The target was a CRISPR type III-associated protein domain-containing protein from Sulfolobaceae, and the binder was an antibody Fv with a heavy chain (HC) and a light chain (LC).

Target sequence: MKACLFNLKFLTPNGIRIGTKIEGENTIYALKFRDKYVIPSTSWKGMFRRITESVSQSAKYIYGYHDEKESLAGAITISDSLIDAKSVVRPHVTIDRKSKTNLEKSLFSEEIVLTPVVNVKVILRGDDEIFNGWKETLRYLRDLGYFIGQGKSRGIGYIRLDDKESEYAYVSVEEKPKFRSLAEFLGTNE

Starting design, with HC and LC each numbered sequentially from its first residue: VH: EVQLEESGPELVRPGTSVKISCKASGYTFTDSYIGWVKQRPGHGFEWIGDIDPGLGVITNNEKFRGKAILTADTSSSTAYMQLSSLTSEDSAVYFCARESITNNAMDYWGQGTSVTVSS VL: DIVLTQAAFSNPVTLGASASISCRSSKSLLGRFNSNRFYWYLQKPGQSPQLLIYQISNRASGAPDRFSGSGSGTDFTLRISRVEAEDVGVYYCAQDKGRSSTFGGGTKLEIK

Folding the sequences together gives this model.
Amino acid sequence: MKACLFNLKFLTPNGIRIGTKIEGENTIYALKFRDKYVIPSTSWKGMFRRITESVSQSAKYIYGYHDEKESLAGAITISDSLIDAKSVVRPHVTIDRKSKTNLEKSLFSEEIVLTPVVNVKVILRGDDEIFNGWKETLRYLRDLGYFIGQGKSRGIGYIRLDDKESEYAYVSVEEKPKFRSLAEFLGTNE
Amino acid sequence: EVQLEESGPELVRPGTSVKISCKASGYTFTDSYIGWVKQRPGHGFEWIGDIDPGLGVITNNEKFRGKAILTADTSSSTAYMQLSSLTSEDSAVYFCARESITNNAMDYWGQGTSVTVSS
Amino acid sequence: DIVLTQAAFSNPVTLGASASISCRSSKSLLGRFNSNRFYWYLQKPGQSPQLLIYQISNRASGAPDRFSGSGSGTDFTLRISRVEAEDVGVYYCAQDKGRSSTFGGGTKLEIK
Repeated sequence: MKACLFNLKFLTPNGIRIGTKIEGENTIYALKFRDKYVIPSTSWKGMFRRITESVSQSAKYIYGYHDEKESLAGAITISDSLIDAKSVVRPHVTIDRKSKTNLEKSLFSEEIVLTPVVNVKVILRGDDEIFNGWKETLRYLRDLGYFIGQGKSRGIGYIRLDDKESEYAYVSVEEKPKFRSLAEFLGTNE
Repeated sequence: EVQLEESGPELVRPGTSVKISCKASGYTFTDSYIGWVKQRPGHGFEWIGDIDPGLGVITNNEKFRGKAILTADTSSSTAYMQLSSLTSEDSAVYFCARESITNNAMDYWGQGTSVTVSS
Repeated sequence: DIVLTQAAFSNPVTLGASASISCRSSKSLLGRFNSNRFYWYLQKPGQSPQLLIYQISNRASGAPDRFSGSGSGTDFTLRISRVEAEDVGVYYCAQDKGRSSTFGGGTKLEIK
């Protein structure tokens, strides 16, 4: 049984949008906590689970499992990410090509957080199978990237893991951790 | 009881390669790093790198990148270090050690493997 | 790389007396992360090294309680109360705060 902290840095070249449409609003605003934008832990978890399910059989043990007869607590804990950055509100036009009588165009606006990076902290506890599933998930994010949040047009919400600027450390209650580069944890493609 | 048993002494020619084994017993092989250390008279100890045998994660000292290749076989509880392109500077005693993943101390050491590169 | 400096020889001590071995680091080993990554090893004649102290002051399993470690930042000390004949050997400090672990040059304990 191992316990590990991950400080993950993601590159976000086109900014991000984390928010929901509010009924009656023409603008989709990015989610905030006080004066900072936020990516909630649940948004991170949803993205990570979706990737892990495609690369590993360990997803239910990492993220948890719940059905009518049993439940399993996940091995992962994920922080919210707070972002101190500016935003823009950009118009977005939707064209319905199949309906001439309802709406040719619809105009709404969305708030895009203009940040080049986001960070998230992750704690994982488990055996080597759990850690291998997580390792493959992070490799996917390093090599291919993924979209986080809603509204993936124009590349908004695309993120890619920067393993060289990320770090990991095995932990215990008795000892201060030694952080190592995540690049060594994931290995190179070369 | 924790034990690390290294392979025997090596007398080799320059330009060749050698592979040293480190067989672990008395603990769960995949719960700790295996670290490798070089000892020469006048140069003290030099850390070469370590490996997490369960995950295959390797950290190398940049000084030894390309010189030393670390591997592990979990089915036999054995770690390996291959030294390539040997020169007289590689003549040394090489130790493997169990390195705790949490406190990072090398708490149990192999007996050492003497490598002599003679021209 | 972080360089650890030790004197090659201790001041000679009488059996039963106290001895101190010093180690100085070229960079502070303090920090928010990777702090206190400092160790003492003993290599007795003809033997492999053995861990005495980890993380500055924690005695390893099997290390006699007459060994104690102290220090902070750049200056570290191993103290041996009541030196015994079996304590003869070379004492190495080590650190792993940096990406690569490094060792001091070793201090040979001399008994009068």

Every structure, contact and change in binding reported here was computed, not measured, and whether any of these designs really binds is unknown.

## Variant 1: HC position 101

The first variant carried one swap, HC Ile101 to Thr, in CDR-H3. In the starting design, which was the first current lead, Ile101 lay against target Lys2 and Tyr170. The variant scored far below the lead, which was kept. The model could not place the variant on the target with confidence, so its new contacts are unknown. Threonine is smaller and more polar than isoleucine, which probably weakened a greasy contact with Tyr170.

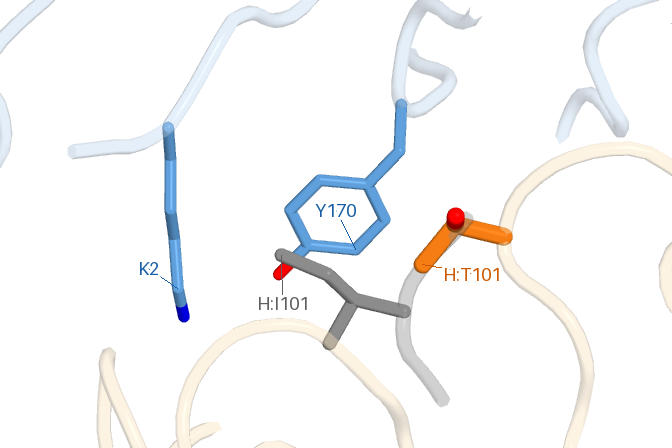
HC Ile101 to Thr beside target Lys2 and Tyr170, with the old side chain in gray, the new one in orange and the target's residues in blue. These views use one predicted model apiece and draw its polar contacts as dashes; the description keeps to bonds found in a majority of the models.

## Variant 2: HC positions 57 and 102, LC positions 96 and 99

Four swaps were made together: HC Val57 to Leu, HC Thr102 to Asp, LC Asp96 to Leu and LC Arg99 to Thr. In the lead, Val57 (CDR-H2) touched target Phe185, and Thr102 (CDR-H3) touched Ser172 and hydrogen-bonded to Glu175. In CDR-L3, Asp96 used its backbone to hydrogen-bond to Lys178, while Arg99 formed a salt bridge with Glu184. Computed binding went down by a large margin, and the lead stood. No reliable placement emerged. Asp102 would have brought a negative charge towards Glu175, a likely cost, but the four effects cannot be separated.

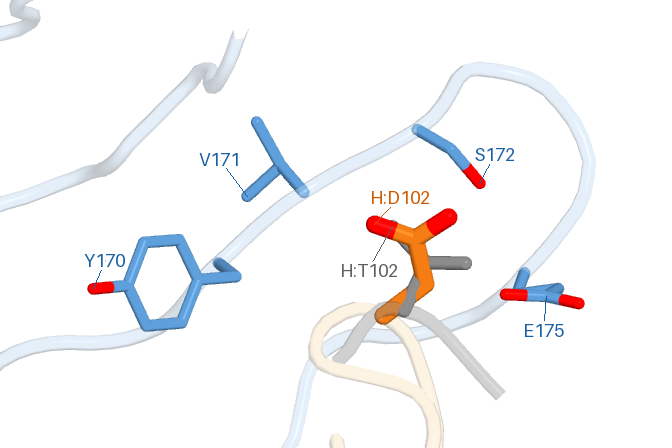
HC Thr102 to Asp, laid onto the earlier design's pose, near target Tyr170, Val171, Ser172 and Glu175.

## Variant 3: HC position 52

A single swap changed HC Asp52 to Asn in CDR-H2. Asp52 had formed a salt bridge with target Lys2 and a hydrogen bond to Tyr170. The swap was predicted to destabilize the complex strongly, so Asp52 was retained. The variant's position on the target was too uncertain to read contacts from. Asparagine is close to aspartate in size but carries no charge, so the probable loss was the charge pairing with Lys2.

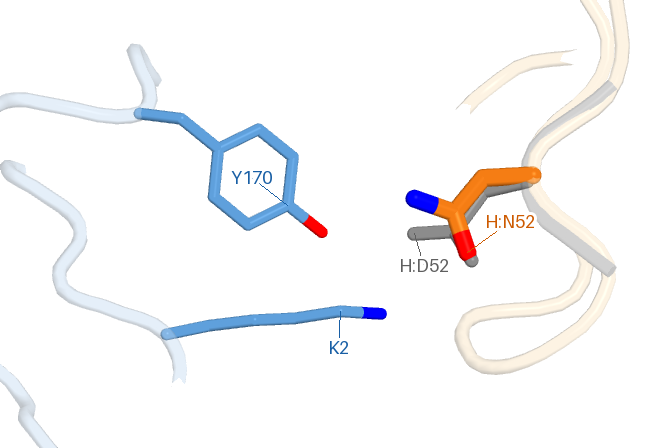
HC Asp52 to Asn, laid onto the earlier design's pose, near target Lys2 and Tyr170.

## Variant 4: HC positions 33, 57 and 104, LC position 96

This variant combined HC Tyr33 to Arg, HC Val57 to Ile, HC Asn104 to Gly and LC Asp96 to Ser. Tyr33, in CDR-H1, had lain against target Tyr170 and Arg180. Val57 touched Phe185, Asn104 made only slight contact with Lys178 and Arg180, and Asp96 held Lys178 through a backbone hydrogen bond. The variant scored far below the current lead, which did not change. Its binding pose was unresolved. Arg33 would have set a positive charge near target Arg180, a plausible source of repulsion, though the other three swaps may have contributed.

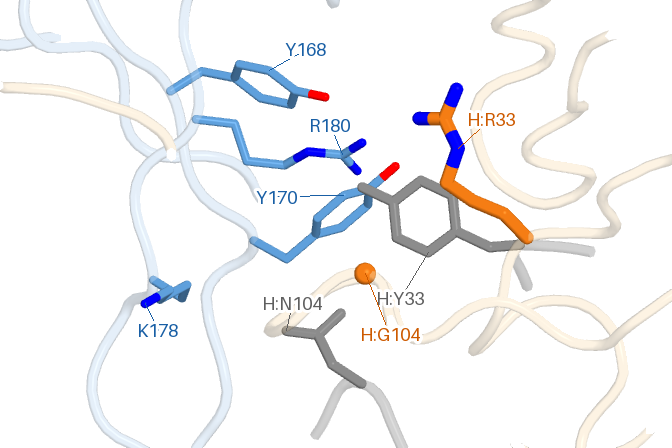
HC Tyr33 to Arg and HC Asn104 to Gly near target Tyr168, Tyr170, Lys178 and Arg180.

## Variant 5: LC position 99

Here LC Arg99 to Met was tested alone. In the lead, this CDR-L3 arginine formed a salt bridge with target Glu184. Computed binding fell sharply, and Arg99 stayed. The model offered no dependable pose for the variant. Methionine is long and flexible like arginine but has no charge, so it could not have replaced the salt bridge, which probably accounts for the drop.

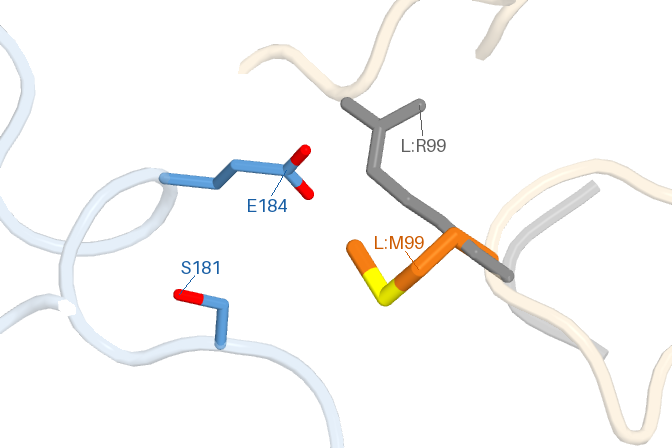
LC Arg99 to Met near target Ser181 and Glu184.

## Variant 6: HC positions 52, 102 and 104, LC position 34

The swaps were HC Asp52 to Ile, HC Thr102 to Asp, HC Asn104 to Phe and LC Asn34 to Gly. Asp52 paired with target Lys2 and hydrogen-bonded to Tyr170, Thr102 met Ser172 and Glu175, and Asn104 brushed Lys178 and Arg180. Asn34, in CDR-L1, touched Lys178 and hydrogen-bonded to the backbones of Pro177 and Phe179. The set was predicted to destabilize the complex by a wide margin, leaving the lead in place. Again the variant could not be positioned confidently. Isoleucine cannot pair with Lys2, which may explain part of the loss, but nothing here isolates it.

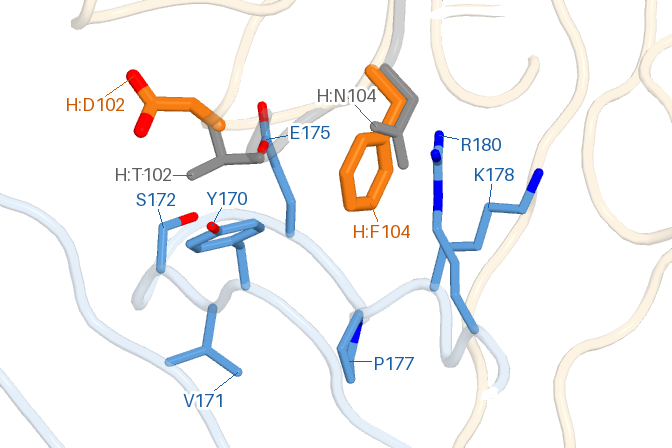
HC Thr102 to Asp and HC Asn104 to Phe, laid onto the earlier design's pose, near target Tyr170, Val171, Ser172, Glu175, Pro177, Lys178 and Arg180.

## Variant 7: HC positions 59 and 104, LC positions 37 and 97

Four swaps were combined: HC Thr59 to Ser, HC Asn104 to His, LC Arg37 to Lys and LC Lys97 to Met. Thr59 (CDR-H2) had hydrogen-bonded to target Arg180 and Glu184, and Asn104 had made only marginal contact. Arg37 (CDR-L1) touched Lys178 and hydrogen-bonded to the backbone of Lys176, while Lys97 had no steady contact.

The variant scored above the current lead and replaced it, so all four swaps were carried forward. His104 now touched Lys178 and hydrogen-bonded to Arg180. Ser59 kept its bond to Glu184, Lys37 kept its bond to the Lys176 backbone, and Met97 only skimmed Lys178. HC Tyr33 gained a hydrogen bond to Arg180, while LC Asn34 lost its bonds to Pro177 and Phe179. The larger, aromatic His104 may have helped by filling more space, but no swap can be credited alone.

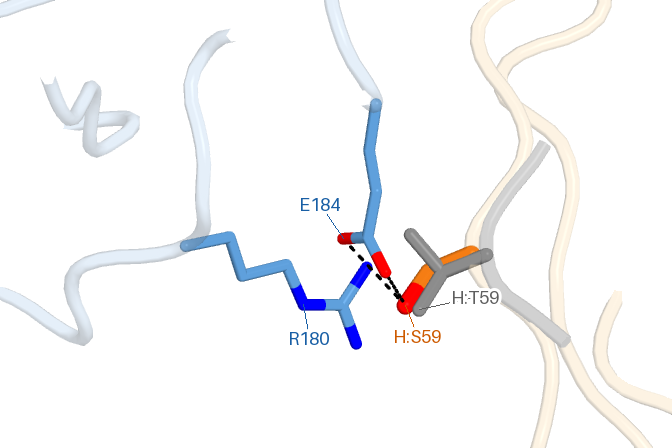
HC Thr59 to Ser near target Arg180 and Glu184.

## Variant 8: HC positions 33 and 55, LC positions 98 and 99

On the new lead, the swaps were HC Tyr33 to Ser, HC Leu55 to Ile, LC Gly98 to Ser and LC Arg99 to Gln. Tyr33 touched target Tyr170 and Arg180 and hydrogen-bonded to Arg180. Leu55, in CDR-H2, lay against Asp128 and Phe131, with its backbone hydrogen-bonded to Lys135. Gly98 made a backbone hydrogen bond to Lys178, which Arg99 now scarcely reached. Computed binding went down heavily, and the lead remained. The variant's contacts could not be determined. Serine is far smaller than tyrosine and has no ring, so lost contact at position 33 is one likely factor among four swaps.

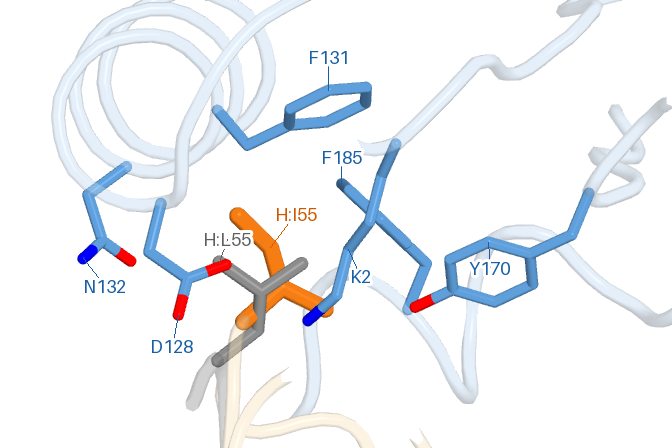
HC Leu55 to Ile, laid onto the earlier design's pose, near target Lys2, Asp128, Phe131, Asn132, Tyr170 and Phe185.

## Variant 9: HC positions 30, 55 and 58, LC position 37

This variant joined HC Thr30 to Val, HC Leu55 to Ile, HC Ile58 to Ala and LC Lys37 to Arg. Thr30 hydrogen-bonded to target Lys2 through its backbone, Leu55 met Asp128, Phe131 and Lys135, Ile58 made faint contact with Glu184, and Lys37 held the Lys176 backbone. The variant scored far below the lead and was dropped.

This time the pose was clear, and most contacts survived. Ile55 even added Asn132 and Phe185, and Arg37 added Lys178. However, Tyr33 lost its hydrogen bond to Arg180, and HC Asp52 came close to target Asp128. That proximity of like charges may have hurt, but the contacts do not fully explain so large a drop.

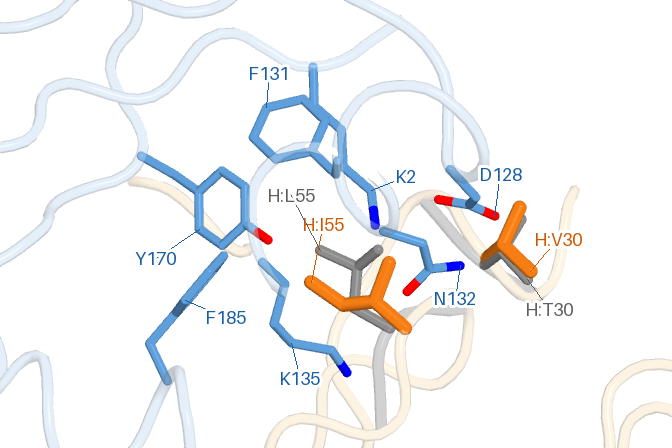
HC Leu55 to Ile and HC Thr30 to Val near target Lys2, Asp128, Phe131, Asn132, Lys135, Tyr170 and Phe185.

## Variant 10: HC positions 55, 59 and 101, LC position 34

The four swaps were HC Leu55 to Asp, HC Ser59 to Gln, HC Ile101 to Leu and LC Asn34 to Asp. Leu55 lay against target Asp128 and Phe131, Ser59 touched Arg180 and hydrogen-bonded to Glu184, and Ile101 touched Tyr170. Asn34 had no steady contact in this lead. Together they were predicted to destabilize the complex greatly, and none was kept. No trustworthy pose was obtained. Asp55 would have replaced a greasy side chain with a negative charge near Asp128, a probable penalty, though its share is unknown.

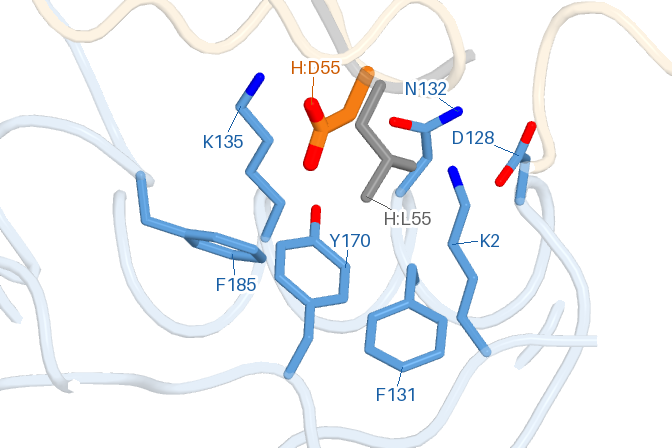
HC Leu55 to Asp, laid onto the earlier design's pose, near target Lys2, Asp128, Phe131, Asn132, Lys135, Tyr170 and Phe185.

## Variant 11: HC position 50

One swap was made, HC Asp50 to Phe in CDR-H2. Asp50 had formed a salt bridge with target Arg180. The variant scored below the current lead, a plain loss though not among the largest, and Asp50 was kept. The binder settled in a different pose, with Phe50 against target Pro177. Phenylalanine has no charge to offer Arg180, so the lost salt bridge probably contributed to both the shift and the lower score.

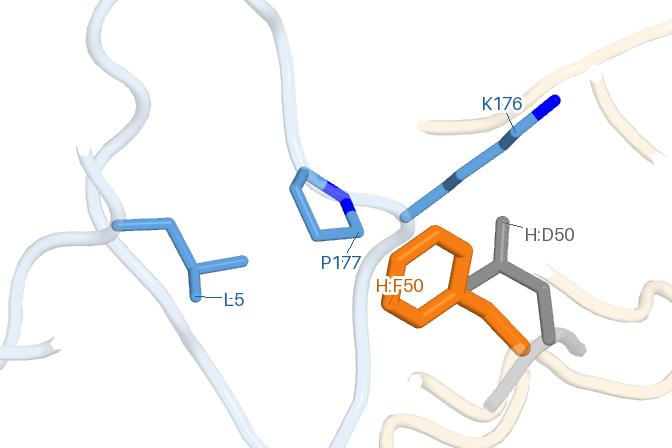
HC Asp50 to Phe, with the old binder laid onto the new pose, near target Leu5, Lys176 and Pro177.

## Variant 12: HC positions 31, 55, 57 and 102

All four swaps were in HC: Asp31 to Glu, Leu55 to Gln, Val57 to Trp and Thr102 to Pro. Asp31 barely reached target Met1, Leu55 lay against Asp128 and Phe131, and Val57 touched Phe185. Thr102 touched Tyr170 and Val171 and hydrogen-bonded to Glu175. Computed binding dropped by a large amount, so the lead was unchanged. The model gave no firm placement. Proline's side chain cannot hydrogen-bond to Glu175 as threonine's did, which may be one cause among several.

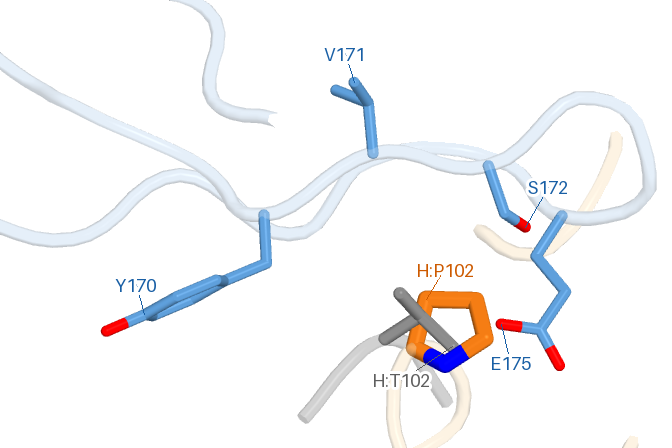
HC Thr102 to Pro, laid onto the earlier design's pose, near target Tyr170, Val171, Ser172 and Glu175.

## Variant 13: HC positions 31, 102 and 103, LC position 36

The swaps were HC Asp31 to Ile, HC Thr102 to Ile, HC Asn103 to Tyr and LC Asn36 to Thr. Thr102 and Asn103 both hydrogen-bonded to target Glu175, Asn103 through its backbone as well as its side chain. Asp31 and Asn36 made only passing contact with Met1 and Lys176. The variant was predicted to destabilize the complex severely, and the lead held. Its pose was again indeterminate. Isoleucine cannot hydrogen-bond through its side chain, so a weaker hold on Glu175 is a reasonable but unproven explanation.

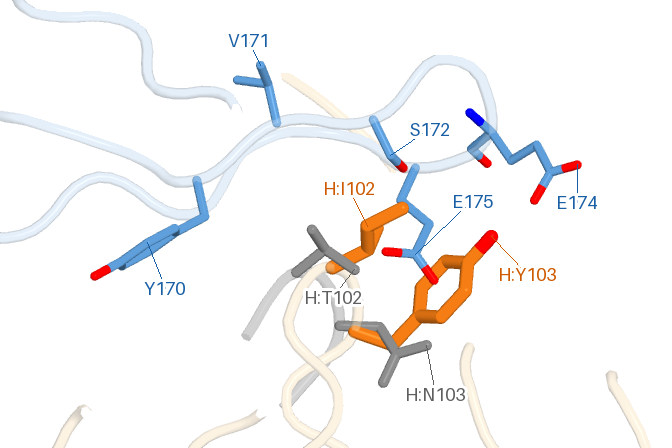
HC Thr102 to Ile and HC Asn103 to Tyr, laid onto the earlier design's pose, near target Tyr170, Val171, Ser172, Glu174 and Glu175.

## Variant 14: LC position 55

LC Gln55 to Asn was tested alone in CDR-L2. In the lead, Gln55 had only light contact with target Glu174 and Glu175. The swap was predicted to stabilize the complex, and Asn55 was carried into a new lead. Asn55 hydrogen-bonded to Glu175. Elsewhere, HC Ser59 gained a hydrogen bond to Arg180, and LC Arg32 formed a salt bridge with Glu167 and touched Phe179. Asparagine keeps glutamine's amide on a shorter side chain, which may have suited this spot better.

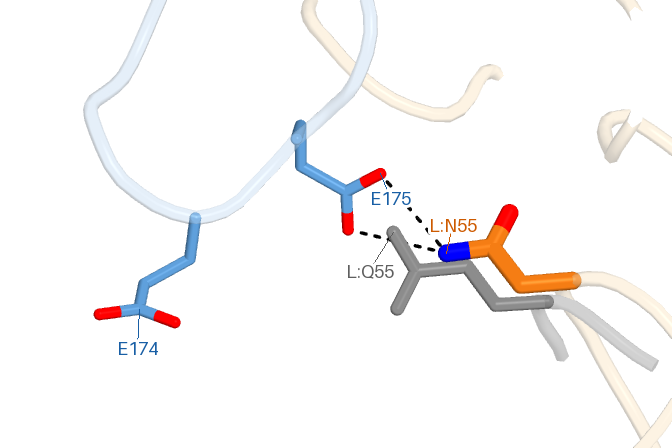
LC Gln55 to Asn near target Glu174 and Glu175.

## Variant 15: HC positions 33, 50 and 101, LC position 55

This variant combined HC Tyr33 to Leu, HC Asp50 to Glu, HC Ile101 to Ser and LC Asn55 back to Gln. Tyr33 touched target Tyr170 and hydrogen-bonded to Arg180, Asp50 formed a salt bridge with Arg180, Ile101 touched Tyr170, and Asn55 hydrogen-bonded to Glu175. The result scored far below the lead, which was retained.

Glu50 kept the salt bridge, Ser101 still met Tyr170, and Gln55 still bonded to Glu175. Leu33, however, hardly touched Tyr170, and HC Glu99 and His104 both lost their bonds to Arg180. LC Arg32 also lost Glu167. Leucine has neither tyrosine's ring nor its hydroxyl, which may have loosened the grip around Arg180.

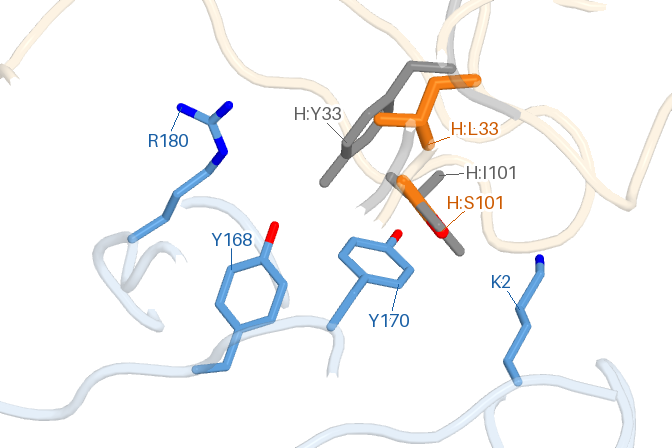
HC Tyr33 to Leu and HC Ile101 to Ser near target Lys2, Tyr168, Tyr170 and Arg180.

## Variant 16: HC positions 33, 99 and 101, LC position 54

The swaps were HC Tyr33 to Gln, HC Glu99 to Asp, HC Ile101 to Val and LC Tyr54 to Phe. Tyr33 met target Tyr170 and Arg180, Glu99 (CDR-H3) formed a salt bridge with Arg180, and Ile101 touched Tyr170. Tyr54, a framework residue, made slight contact with Glu175. Computed binding went down markedly, and the lead stayed as it was. Val101 and Phe54 preserved their contacts, but Gln33 and Asp99 had no steady ones, and His104 came away from Lys178. Aspartate is shorter than glutamate, so it may not have reached Arg180.

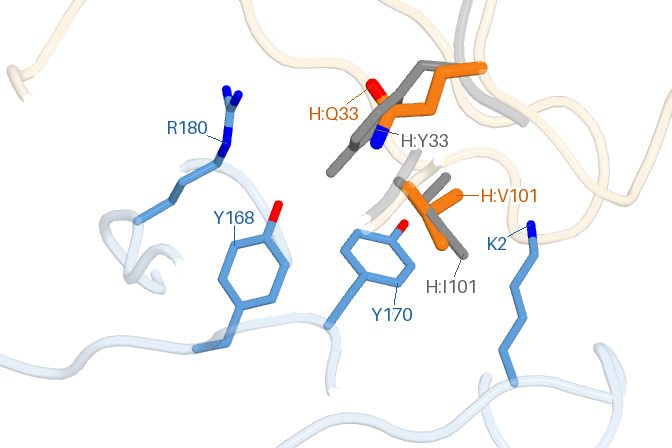
HC Tyr33 to Gln and HC Ile101 to Val near target Lys2, Tyr168, Tyr170 and Arg180.

## Final design

The best design overall was the lead set by LC Gln55 to Asn. It differed from the starting design by HC Thr59 to Ser, HC Asn104 to His, LC Arg37 to Lys, LC Lys97 to Met and LC Gln55 to Asn. It scored far above the start, with a confidently modelled interface.

Final design, HC and LC: VH: EVQLEESGPELVRPGTSVKISCKASGYTFTDSYIGWVKQRPGHGFEWIGDIDPGLGVISNNEKFRGKAILTADTSSSTAYMQLSSLTSEDSAVYFCARESITNHAMDYWGQGTSVTVSS VL: DIVLTQAAFSNPVTLGASASISCRSSKSLLGRFNSNKFYWYLQKPGQSPQLLIYNISNRASGAPDRFSGSGSGTDFTLRISRVEAEDVGVYYCAQDMGRSSTFGGGTKLEIK

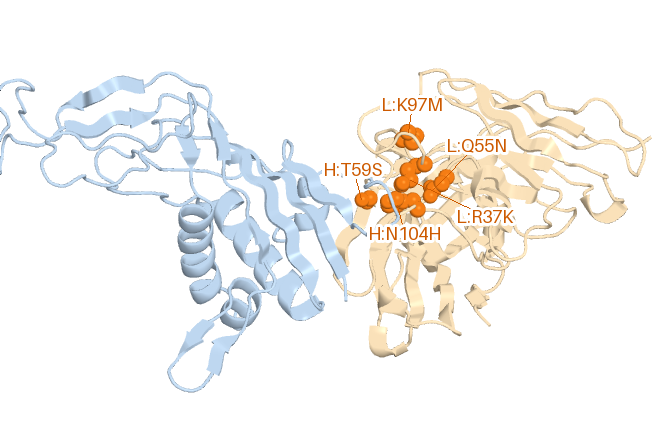
The whole final complex, with the target in pale blue, the binder in pale orange and the side chains that differ from the start as orange spheres.

## What this target wants from a binder

The predictions favored acidic HC side chains facing the target's basic residues. Asp52 paired with Lys2, and losing only its charge was costly. Asp50 and Glu99 paired with Arg180. Phenylalanine alone at 50 was worse, while glutamate there kept the salt bridge but was never tested alone.

They also favored a greasy residue at HC 101, against Tyr170. Threonine alone failed there, and leucine, valine and serine appeared only in losing groups. Tyr33, Leu55, Val57, Thr102 and Asn103 look worth keeping too, with less certainty, because every replacement came in a group.

On LC, asparagine at 55, facing Glu175, had the clearest support. Arg99 is best kept: methionine alone was costly in the starting design, although the arginine's salt bridge to Glu184 was absent from later leads. Ser59 and His104 on HC, with Lys37 and Met97 on LC, were favored only as a set.

The swaps to avoid are those that remove charge facing Lys2 or Arg180. By general chemistry, positive charge near Arg180 and added negative charge near Asp128 or Glu175 also look risky, though each was tried only alongside other swaps.